The target is a DUF4160 domain-containing protein from Bacteria, and the binder is a nanobody. Residues are numbered sequentially along each chain as shown.

Target sequence: MPTILRKNGFRFFFYSREGAEPPHIHVIGRGGEMKIWLDPIEIAAVYRLVAKDQREVLRITKENVRLLLNSWKDWHESDSEEN

Starting nanobody sequence: QVQLVESGGGLVQAGGSLRLSCAASGRAVSELSMGWFRQAQGKEREFVATISAVGGSTYYTNSVKGRFTISRDDATNTVYLQMNSLKPEDTAIYYCAANGESHFALSPDEEDYDYWGQGTQVTVSS

Computed backbone of the complex, before any changes:
């Protein structure tokens, strides 16, 4: 599972083969975890993060959405031709 | 530190059923994403089933869908694999595995699992 980004005590990463699900990112830090859909950006799940930390994770996610989506496509192999 | 011990393997006739158990210690199974893998003689180890720590979501390889069920009992700290309608092709060593990092993981990839049991043999005769 590659780390895509580390910021402010949070690690943003994918599992290599959660490909049946829409684009998302796992975020671990400060004693908790978030799962966030990337298109559109929406919280999927939260574990032990206070509201301040959730807002910070969302801000970082929004600021880096192009990086995260491109990394998702690279990891989960996207068809460069429409099929 | 997590220790996993599988049990419940054995010899069974095709069409039969078997339930495997994976007893965990060191951490609660409610905090672990758990999986079952299997390895037939002369083949690479392959994914069978996984259950996420939070939410209890499950994911199965296609060849076992509808026949196998992964479940979790938090009170006994045990994960189960109920195997029904067994086929000779299901003959393998079955391994229990755990991911202790993510509470939401549903990964079929063995490199995403940090802890492993020693395996239990399942042999399905024709």
């Amino acid at each position: 599972m590659p780390t895509i980004l580390r910021k402010n005590g949070f690690r943003f990463f994918f599992y290599s083969r959660e490909g049946a699900e829409p684009p998302h990112i796992h975020v671990i830090g400060r004693g908790g975890e978030m799962k966030i859909w990337l298109d559109p950006i929406e919280i999927a799940a939260v574990y032990r993060l206070v509201a301040k930390d959730q807002r910070e994770v969302l801000r970082i996610t929004k600021e880096n959405v192009r990086l995260l989506l491109n990394s998702w496509k690279d990891w989960h192999e996207s068809d460069s031709e429409e099929n | 530190q997590v220790q996993l011990v599988e049990s419940g393997g054995g010899l069974v006739q095709a069409g039969g059923s078997l339930r495997l158990s994976c007893a965990a210690s060191g951490r609660a199974v409610s905090e672990l994403s758990m999986g079952w893998f299997r390895q037939a003689q002369g083949k690479e180890r392959e994914f069978v089933a996984t259950i996420s720590a939070v939410g209890g979501s499950t994911y199965y390889t296609n060849s076992v869908k509808g026949r196998f069920t992964i479940s979790r009992d938090d009170a006994t700290n045990t994960v189960y694999l109920q195997m029904n309608s067994l086929k000779p092709e299901d003959t393998a060593i079955y391994y229990c595995a755990a991911n202790g990092e993510s509470h939401f993981a549903l990964s079929p990839d063995e490199e995403d699992y940090d802890y492993w049991g020693q395996g239990t043999q399942v042999t399905v005769s024709s």

Every structure here is a computed model, and every effect reported rests on how a structure prediction model rates the interface, not on a laboratory measurement.

## Trial 1

This trial puts glutamine in place of Ser107, in the nanobody's CDR3 loop. In the starting design, which is the first running best, Ser107 rests against Tyr15 of the target.

Probably, glutamine at 107 leaves the binder holding the target less tightly, so Ser107 stays. The model gives no dependable placement for the variant, and its new contacts cannot be read. A likely reason is size: glutamine is much longer than serine and may not fit where the small residue meets Tyr15.

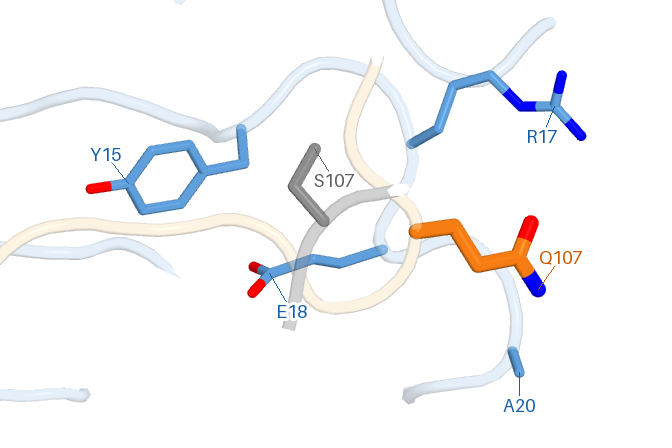
Glutamine in place of Ser107, laid onto the earlier design's pose, near target residues Tyr15, Arg17, Glu18 and Ala20; the old side chain is gray, the new one orange and the target's residues blue. These views use one predicted model apiece and draw its polar contacts as dashes; the text goes by what most predictions agree on, which may be fewer bonds.

## Trial 2

The change is isoleucine in place of Val54, in CDR2. Val54 packs against the target's Tyr47.

According to the prediction, isoleucine at 54 makes the binder no better or worse at holding the target, and the running best keeps Val54. Ile54 packs on the same Tyr47. The two side chains are both greasy and differ by a single carbon, which probably explains why little changes.

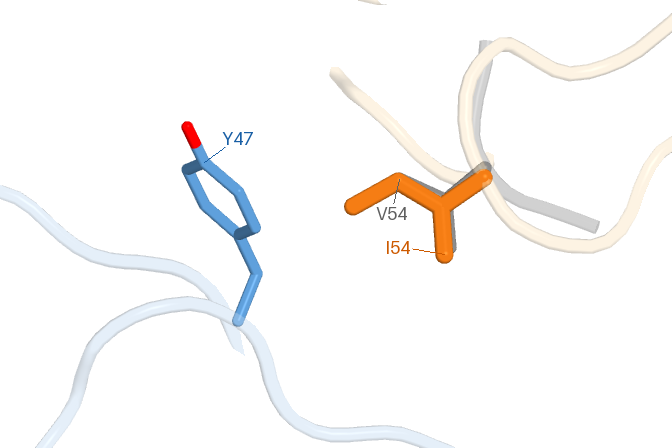
Isoleucine in place of Val54, beside target residue Tyr47.

## Trial 3

Three changes arrive together: isoleucine in place of Val54, tyrosine in place of His103 and threonine in place of Ser107. Val54 packs on Tyr47 of the target. His103, in CDR3, hydrogen-bonds to the target's Glu33 through both its backbone and its side chain, and also packs on Tyr47. Ser107 lies against Tyr15.

Our model suggests that the trio enhances recognition of the target, and all three changes join the running best. Ile54 still packs on Tyr47. Tyr103 gives up the side-chain bond to Glu33 but keeps the backbone bond and the packing on Tyr47. Thr107 stays against Tyr15 and adds a side-chain hydrogen bond to the backbone of the target's Ser16. Elsewhere, the binder's Phe104 loses its contact with Lys35, and Leu106 loses its backbone bond to Glu18. Since isoleucine alone has little predicted effect, the gain probably involves Tyr103, Thr107 or both, but this trial cannot separate them.

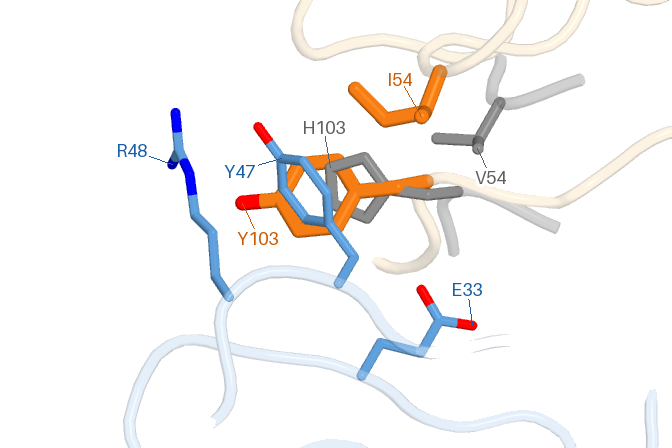
Tyrosine in place of His103 and isoleucine in place of Val54, near target residues Glu33, Tyr47 and Arg48.

## Trial 4

Here asparagine takes the place of Tyr103. In the running best, Tyr103 packs on the target's Tyr47 while its backbone hydrogen-bonds to Glu33.

Probably, asparagine at 103 leaves the binder holding the target far less tightly, and Tyr103 is kept. No trustworthy placement emerges for the variant. Asparagine is small and polar, so it likely cannot replace the broad aromatic surface that tyrosine offers Tyr47.

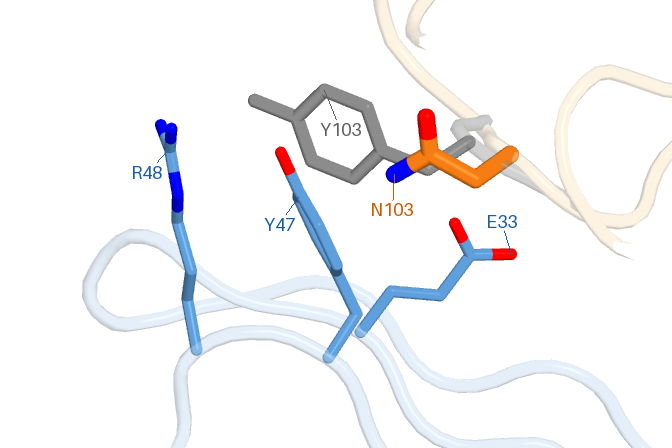
Asparagine in place of Tyr103, near target residues Glu33, Tyr47 and Arg48.

## Trial 5

This change is leucine in place of Val29, in CDR1. Val29 has no steady contact with the target.

According to the prediction, leucine at 29 makes the binder better at holding the target, and it enters the running best. Leu29 makes no steady contact either. Other binder residues do shift: Phe104 packs on Lys35 again and Leu106 regains its backbone bond to Glu18, while Asp112 loses a contact with the target's Met1. Any benefit must therefore be indirect, and the contacts do not show how it arises.

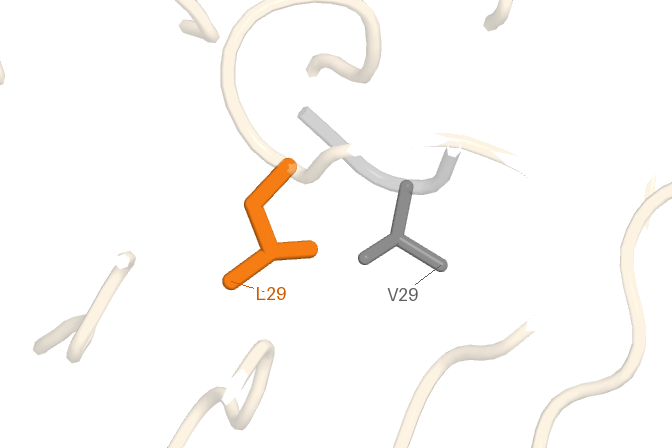
Leucine in place of Val29, with no target residue close enough to be drawn.

## Trial 6

Glutamate replaces Pro108, in CDR3. Pro108 packs on Arg17 of the target.

Our model suggests that glutamate at 108 enhances recognition of the target, and it is carried forward. Glu108 still packs on Arg17, and now forms a salt bridge with it as well as a hydrogen bond between the two backbones. Its side chain also hydrogen-bonds to the backbone of Gly19. Next to it, the side chain of Thr107 gains a bond to the backbone of Arg17. The likely reason is charge: a negative side chain suits a positive arginine in a way that proline cannot.

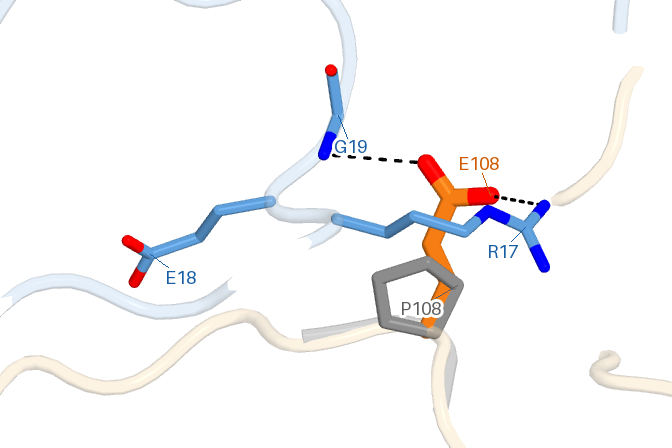
Glutamate in place of Pro108, near target residues Arg17, Glu18 and Gly19.

## Trial 7

Asparagine takes the place of Ile54, the CDR2 residue that packs on the target's Tyr47.

Probably, asparagine at 54 leaves the binder holding the target far less tightly, and Ile54 remains. Asn54 has no steady contact with the target, so the packing on Tyr47 is gone. Asparagine is polar, and likely a poor partner for an aromatic ring that valine and isoleucine both cover.

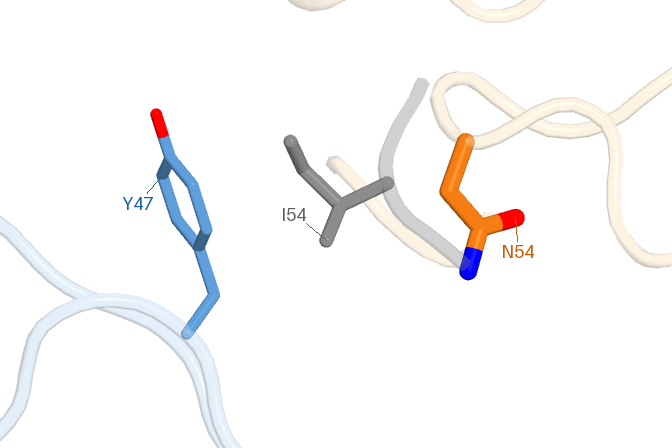
Asparagine in place of Ile54, beside target residue Tyr47.

## Trial 8

Glycine replaces Ser102, in CDR3. Ser102 packs on the target's Tyr15 and hydrogen-bonds to Glu33.

According to the prediction, glycine at 102 makes the binder far worse at holding the target, and Ser102 stays. The variant's pose is too uncertain for contacts to be listed. Glycine has no side chain, so it probably cannot supply what serine's small polar group provides.

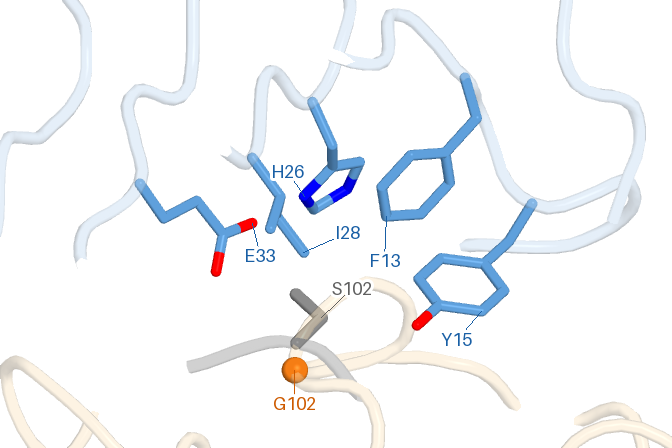
Glycine in place of Ser102, laid onto the earlier design's pose, near target residues Phe13, Tyr15, His26, Ile28 and Glu33.

## Trial 9

Threonine takes the place of Ala105, a CDR3 residue that packs on Tyr15 of the target.

Our model suggests that threonine at 105 strongly hinders recognition of the target, and Ala105 is retained. The model does not settle on a reliable arrangement. Threonine is bulkier than alanine, which hints that there is little spare room here.

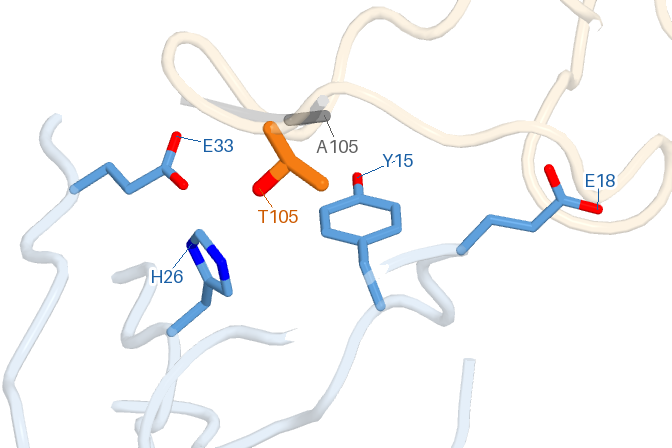
Threonine in place of Ala105, near target residues Tyr15, Glu18, His26 and Glu33.

## Trial 10

Three changes come together: tyrosine in place of Ile54, lysine in place of Ser102 and asparagine in place of Leu106. Ile54 packs on the target's Tyr47, Ser102 packs on Tyr15 and hydrogen-bonds to Glu33, and Leu106 bonds to Glu18 through its backbone.

Probably, this combination leaves the binder holding the target far less tightly, and none of it is kept. None of the three new residues can be placed with confidence. The trial cannot say which change does the harm, or whether all of them contribute.

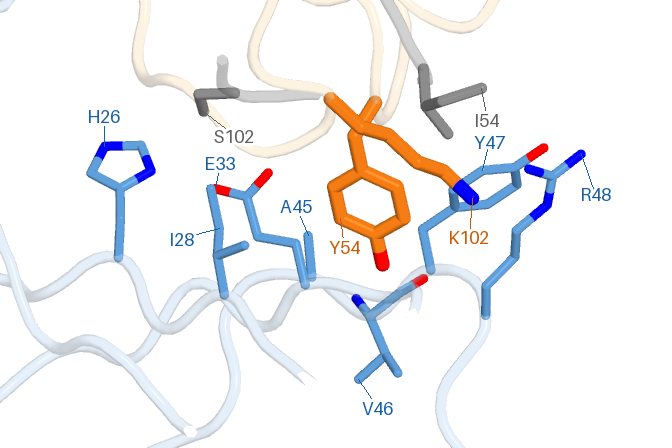
Lysine in place of Ser102 and tyrosine in place of Ile54, laid onto the earlier design's pose, near target residues His26, Ile28, Glu33, Ala45, Val46, Tyr47 and Arg48.

## Trial 11

Lysine replaces Ala105, which packs on the target's Tyr15.

According to the prediction, lysine at 105 makes the binder far worse at holding the target, and the running best is unchanged. Again the model offers no firm placement. Lysine is long and charged where alanine is small and neutral, and its size alone could be the problem, as it may be for threonine.

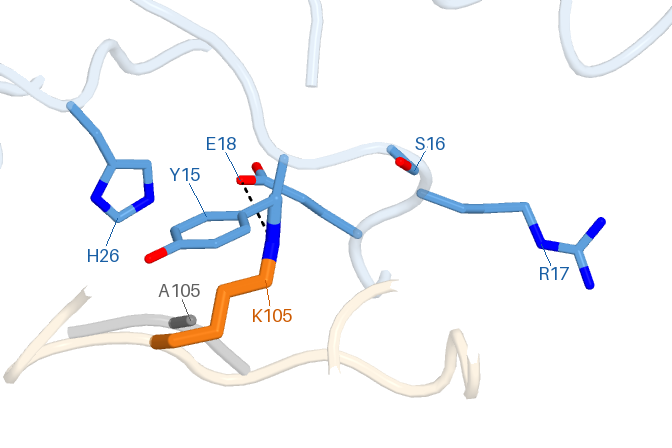
Lysine in place of Ala105, near target residues Tyr15, Ser16, Arg17, Glu18 and His26.

## Trial 12

Isoleucine takes the place of Phe104, in CDR3. Phe104 has the widest set of contacts in the binder, packing on the target's Glu33, Met34, Lys35, Ala45, Val46 and Tyr47.

Our model suggests that isoleucine at 104 strongly hinders recognition of the target, and Phe104 stays. The variant's contacts cannot be read reliably. Isoleucine is greasy too, but it is smaller and lacks the aromatic ring, so it probably fails to cover the same ground.

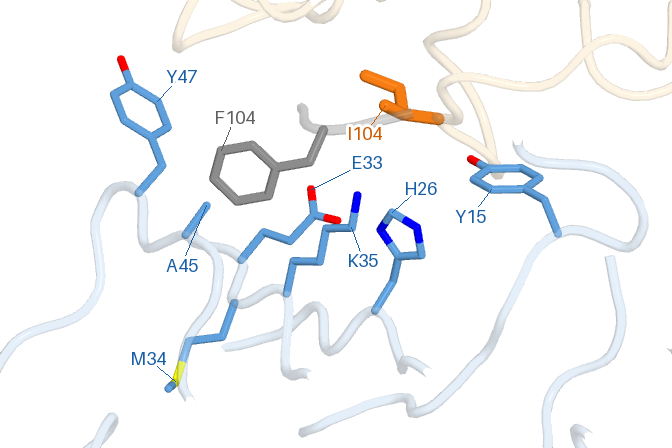
Isoleucine in place of Phe104, laid onto the earlier design's pose, near target residues Tyr15, His26, Glu33, Met34, Lys35, Ala45 and Tyr47.

## Trial 13

This trial combines phenylalanine in place of Tyr103, glutamate in place of Ala105 and tyrosine in place of Leu106. Tyr103 packs on the target's Tyr47 and bonds to Glu33 through its backbone, Ala105 packs on Tyr15, and the backbone of Leu106 bonds to Glu18.

Probably, the three together leave the binder holding the target far less tightly, and all are dropped. The whole pose shifts. Phe103 keeps the backbone bond and the packing on Tyr47 and adds Gly32, Glu105 still touches Tyr15, and Tyr106 packs on Arg17 in place of the bond to Glu18. The binder's Glu31 and Tyr59 gain contacts with Arg48 and Arg17 respectively, but Asn99 loses its hydrogen bond to Tyr15 and Glu101 its contact with Met1. The cost cannot be assigned to any one change.

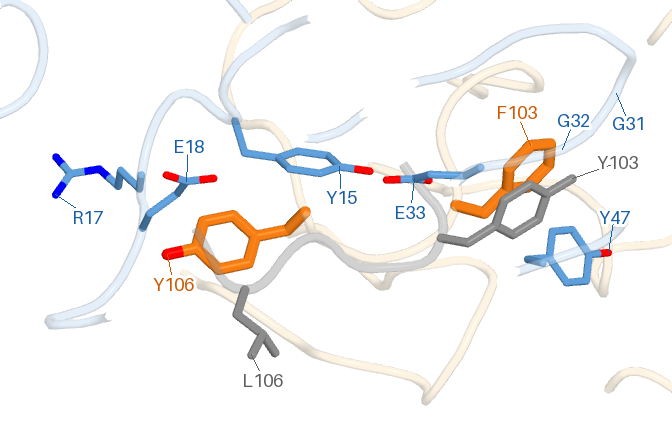
Phenylalanine in place of Tyr103 and tyrosine in place of Leu106, near target residues Tyr15, Arg17, Glu18, Gly31, Gly32, Glu33 and Tyr47.

## Trial 14

Asparagine replaces Tyr59, in CDR2. Tyr59 packs on Gly19 of the target.

According to the prediction, asparagine at 59 makes the binder better at holding the target, and it joins the running best. Asn59 makes only faint contact with Glu18 and Gly19. The contacts do not explain a gain from what looks like a weaker touch.

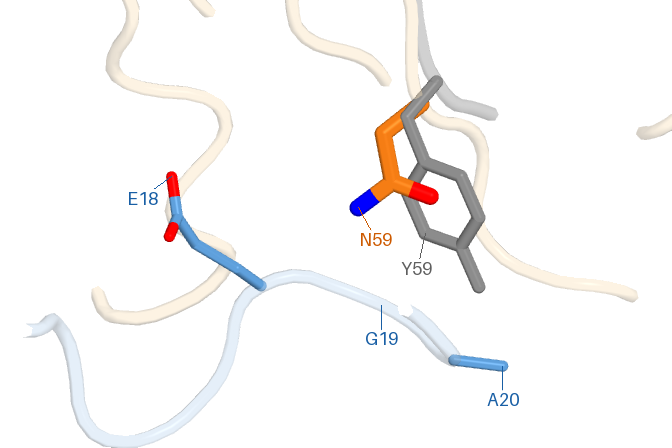
Asparagine in place of Tyr59, near target residues Glu18, Gly19 and Ala20.

## Trial 15

Threonine takes the place of Ser102, which packs on the target's Tyr15 and hydrogen-bonds to Glu33.

Our model suggests that threonine at 102 strongly hinders recognition of the target, and Ser102 is kept. No clear pose results. Threonine keeps serine's hydroxyl but adds a methyl group, so the extra bulk is the likely trouble.

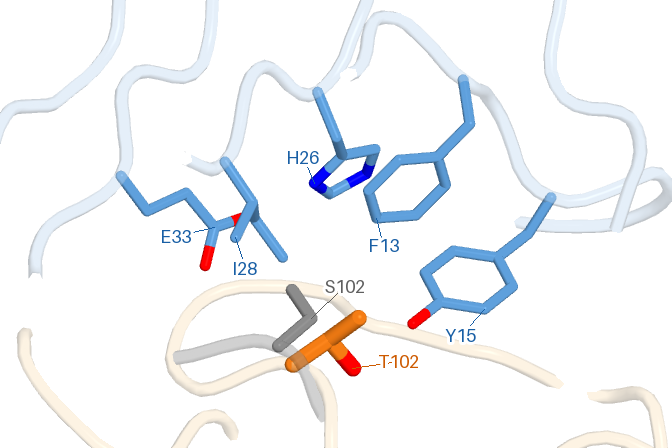
Threonine in place of Ser102, laid onto the earlier design's pose, near target residues Phe13, Tyr15, His26, Ile28 and Glu33.

## Trial 16

Leucine replaces Tyr103, which packs on the target's Tyr47 and bonds to Glu33 through its backbone.

Probably, leucine at 103 leaves the binder holding the target far less tightly, and Tyr103 stays. Yet Leu103 keeps both the backbone bond and the packing on Tyr47, so the listed contacts do not account for the drop. The loss of an aromatic ring facing Tyr47 is a plausible cause.

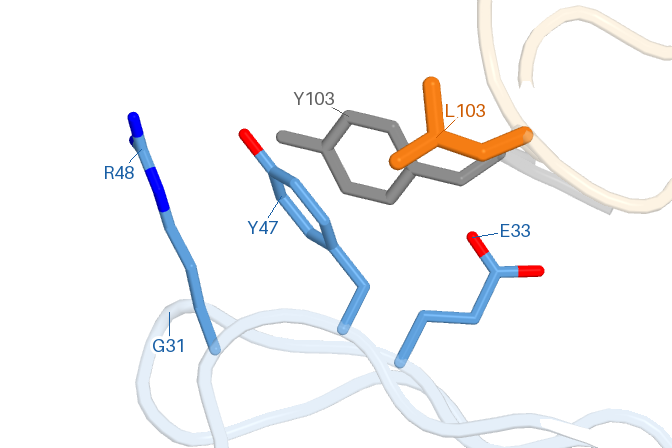
Leucine in place of Tyr103, near target residues Gly31, Glu33, Tyr47 and Arg48.

## Trial 17

Tyrosine takes the place of Leu106, whose backbone hydrogen-bonds to the target's Glu18.

According to the prediction, tyrosine at 106 makes the binder far worse at holding the target, and Leu106 is retained. The model gives no dependable placement. Tyrosine is larger than leucine, and its bulk may disturb the loop that presents this backbone bond.

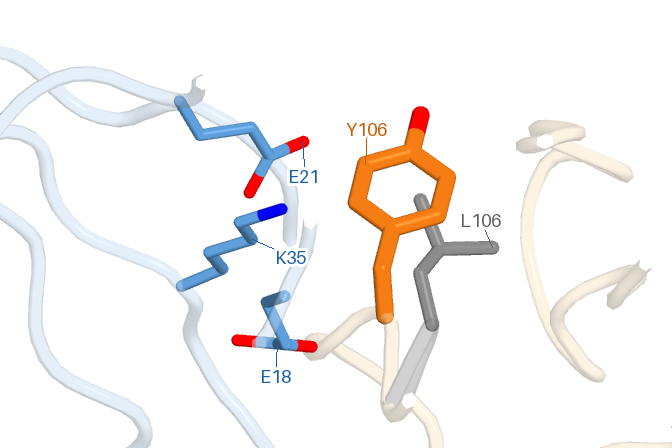
Tyrosine in place of Leu106, laid onto the earlier design's pose, near target residues Glu18, Glu21 and Lys35.

## The final design

The overall best is the running best from Trial 14. It carries Leu29, Ile54, Asn59, Tyr103, Thr107 and Glu108, and is predicted to hold the target far better than the starting design.

Final nanobody sequence: QVQLVESGGGLVQAGGSLRLSCAASGRALSELSMGWFRQAQGKEREFVATISAIGGSTNYTNSVKGRFTISRDDATNTVYLQMNSLKPEDTAIYYCAANGESYFALTEDEEDYDYWGQGTQVTVSS

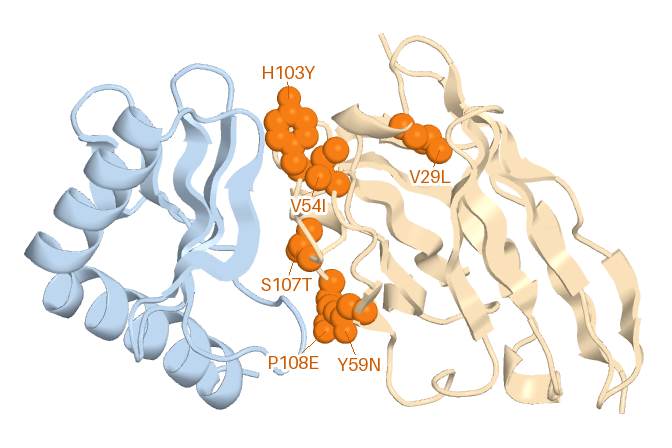
The whole final complex, with the target in pale blue, the binder in pale orange and the side chains that differ from the start shown as orange spheres.

## What this target wants from a binder

The predictions favor a CDR3 loop that carries most of the interface, helped by one greasy CDR2 residue. Position 104 needs a large aromatic side chain to cover the target's surface from Glu33 to Lys35 and from Ala45 to Tyr47; isoleucine is not enough. Position 103 also appears to want an aromatic residue against Tyr47. Asparagine and leucine both fail there, while the evidence for tyrosine over histidine comes from a combined trial. Position 54 suits valine or isoleucine, and polar asparagine is best avoided.

Near Tyr15, the predictions favor small residues: serine at 102, where even glycine and threonine fail, and alanine at 105, where threonine and lysine fail. At 107, threonine is accepted as part of a successful combination, but glutamine is too much. Leucine should stay at 106, since tyrosine alone is costly there.

Arg17 calls for negative charge. Glutamate at 108 is the clearest single example, although in the final model it is the neighboring Asp109 that forms the salt bridge, while Glu108 packs on Arg17 and hydrogen-bonds to it through the backbone. Leucine at 29 and asparagine at 59 are also favored, but their contacts do not say why, so they are weaker guides for a new design.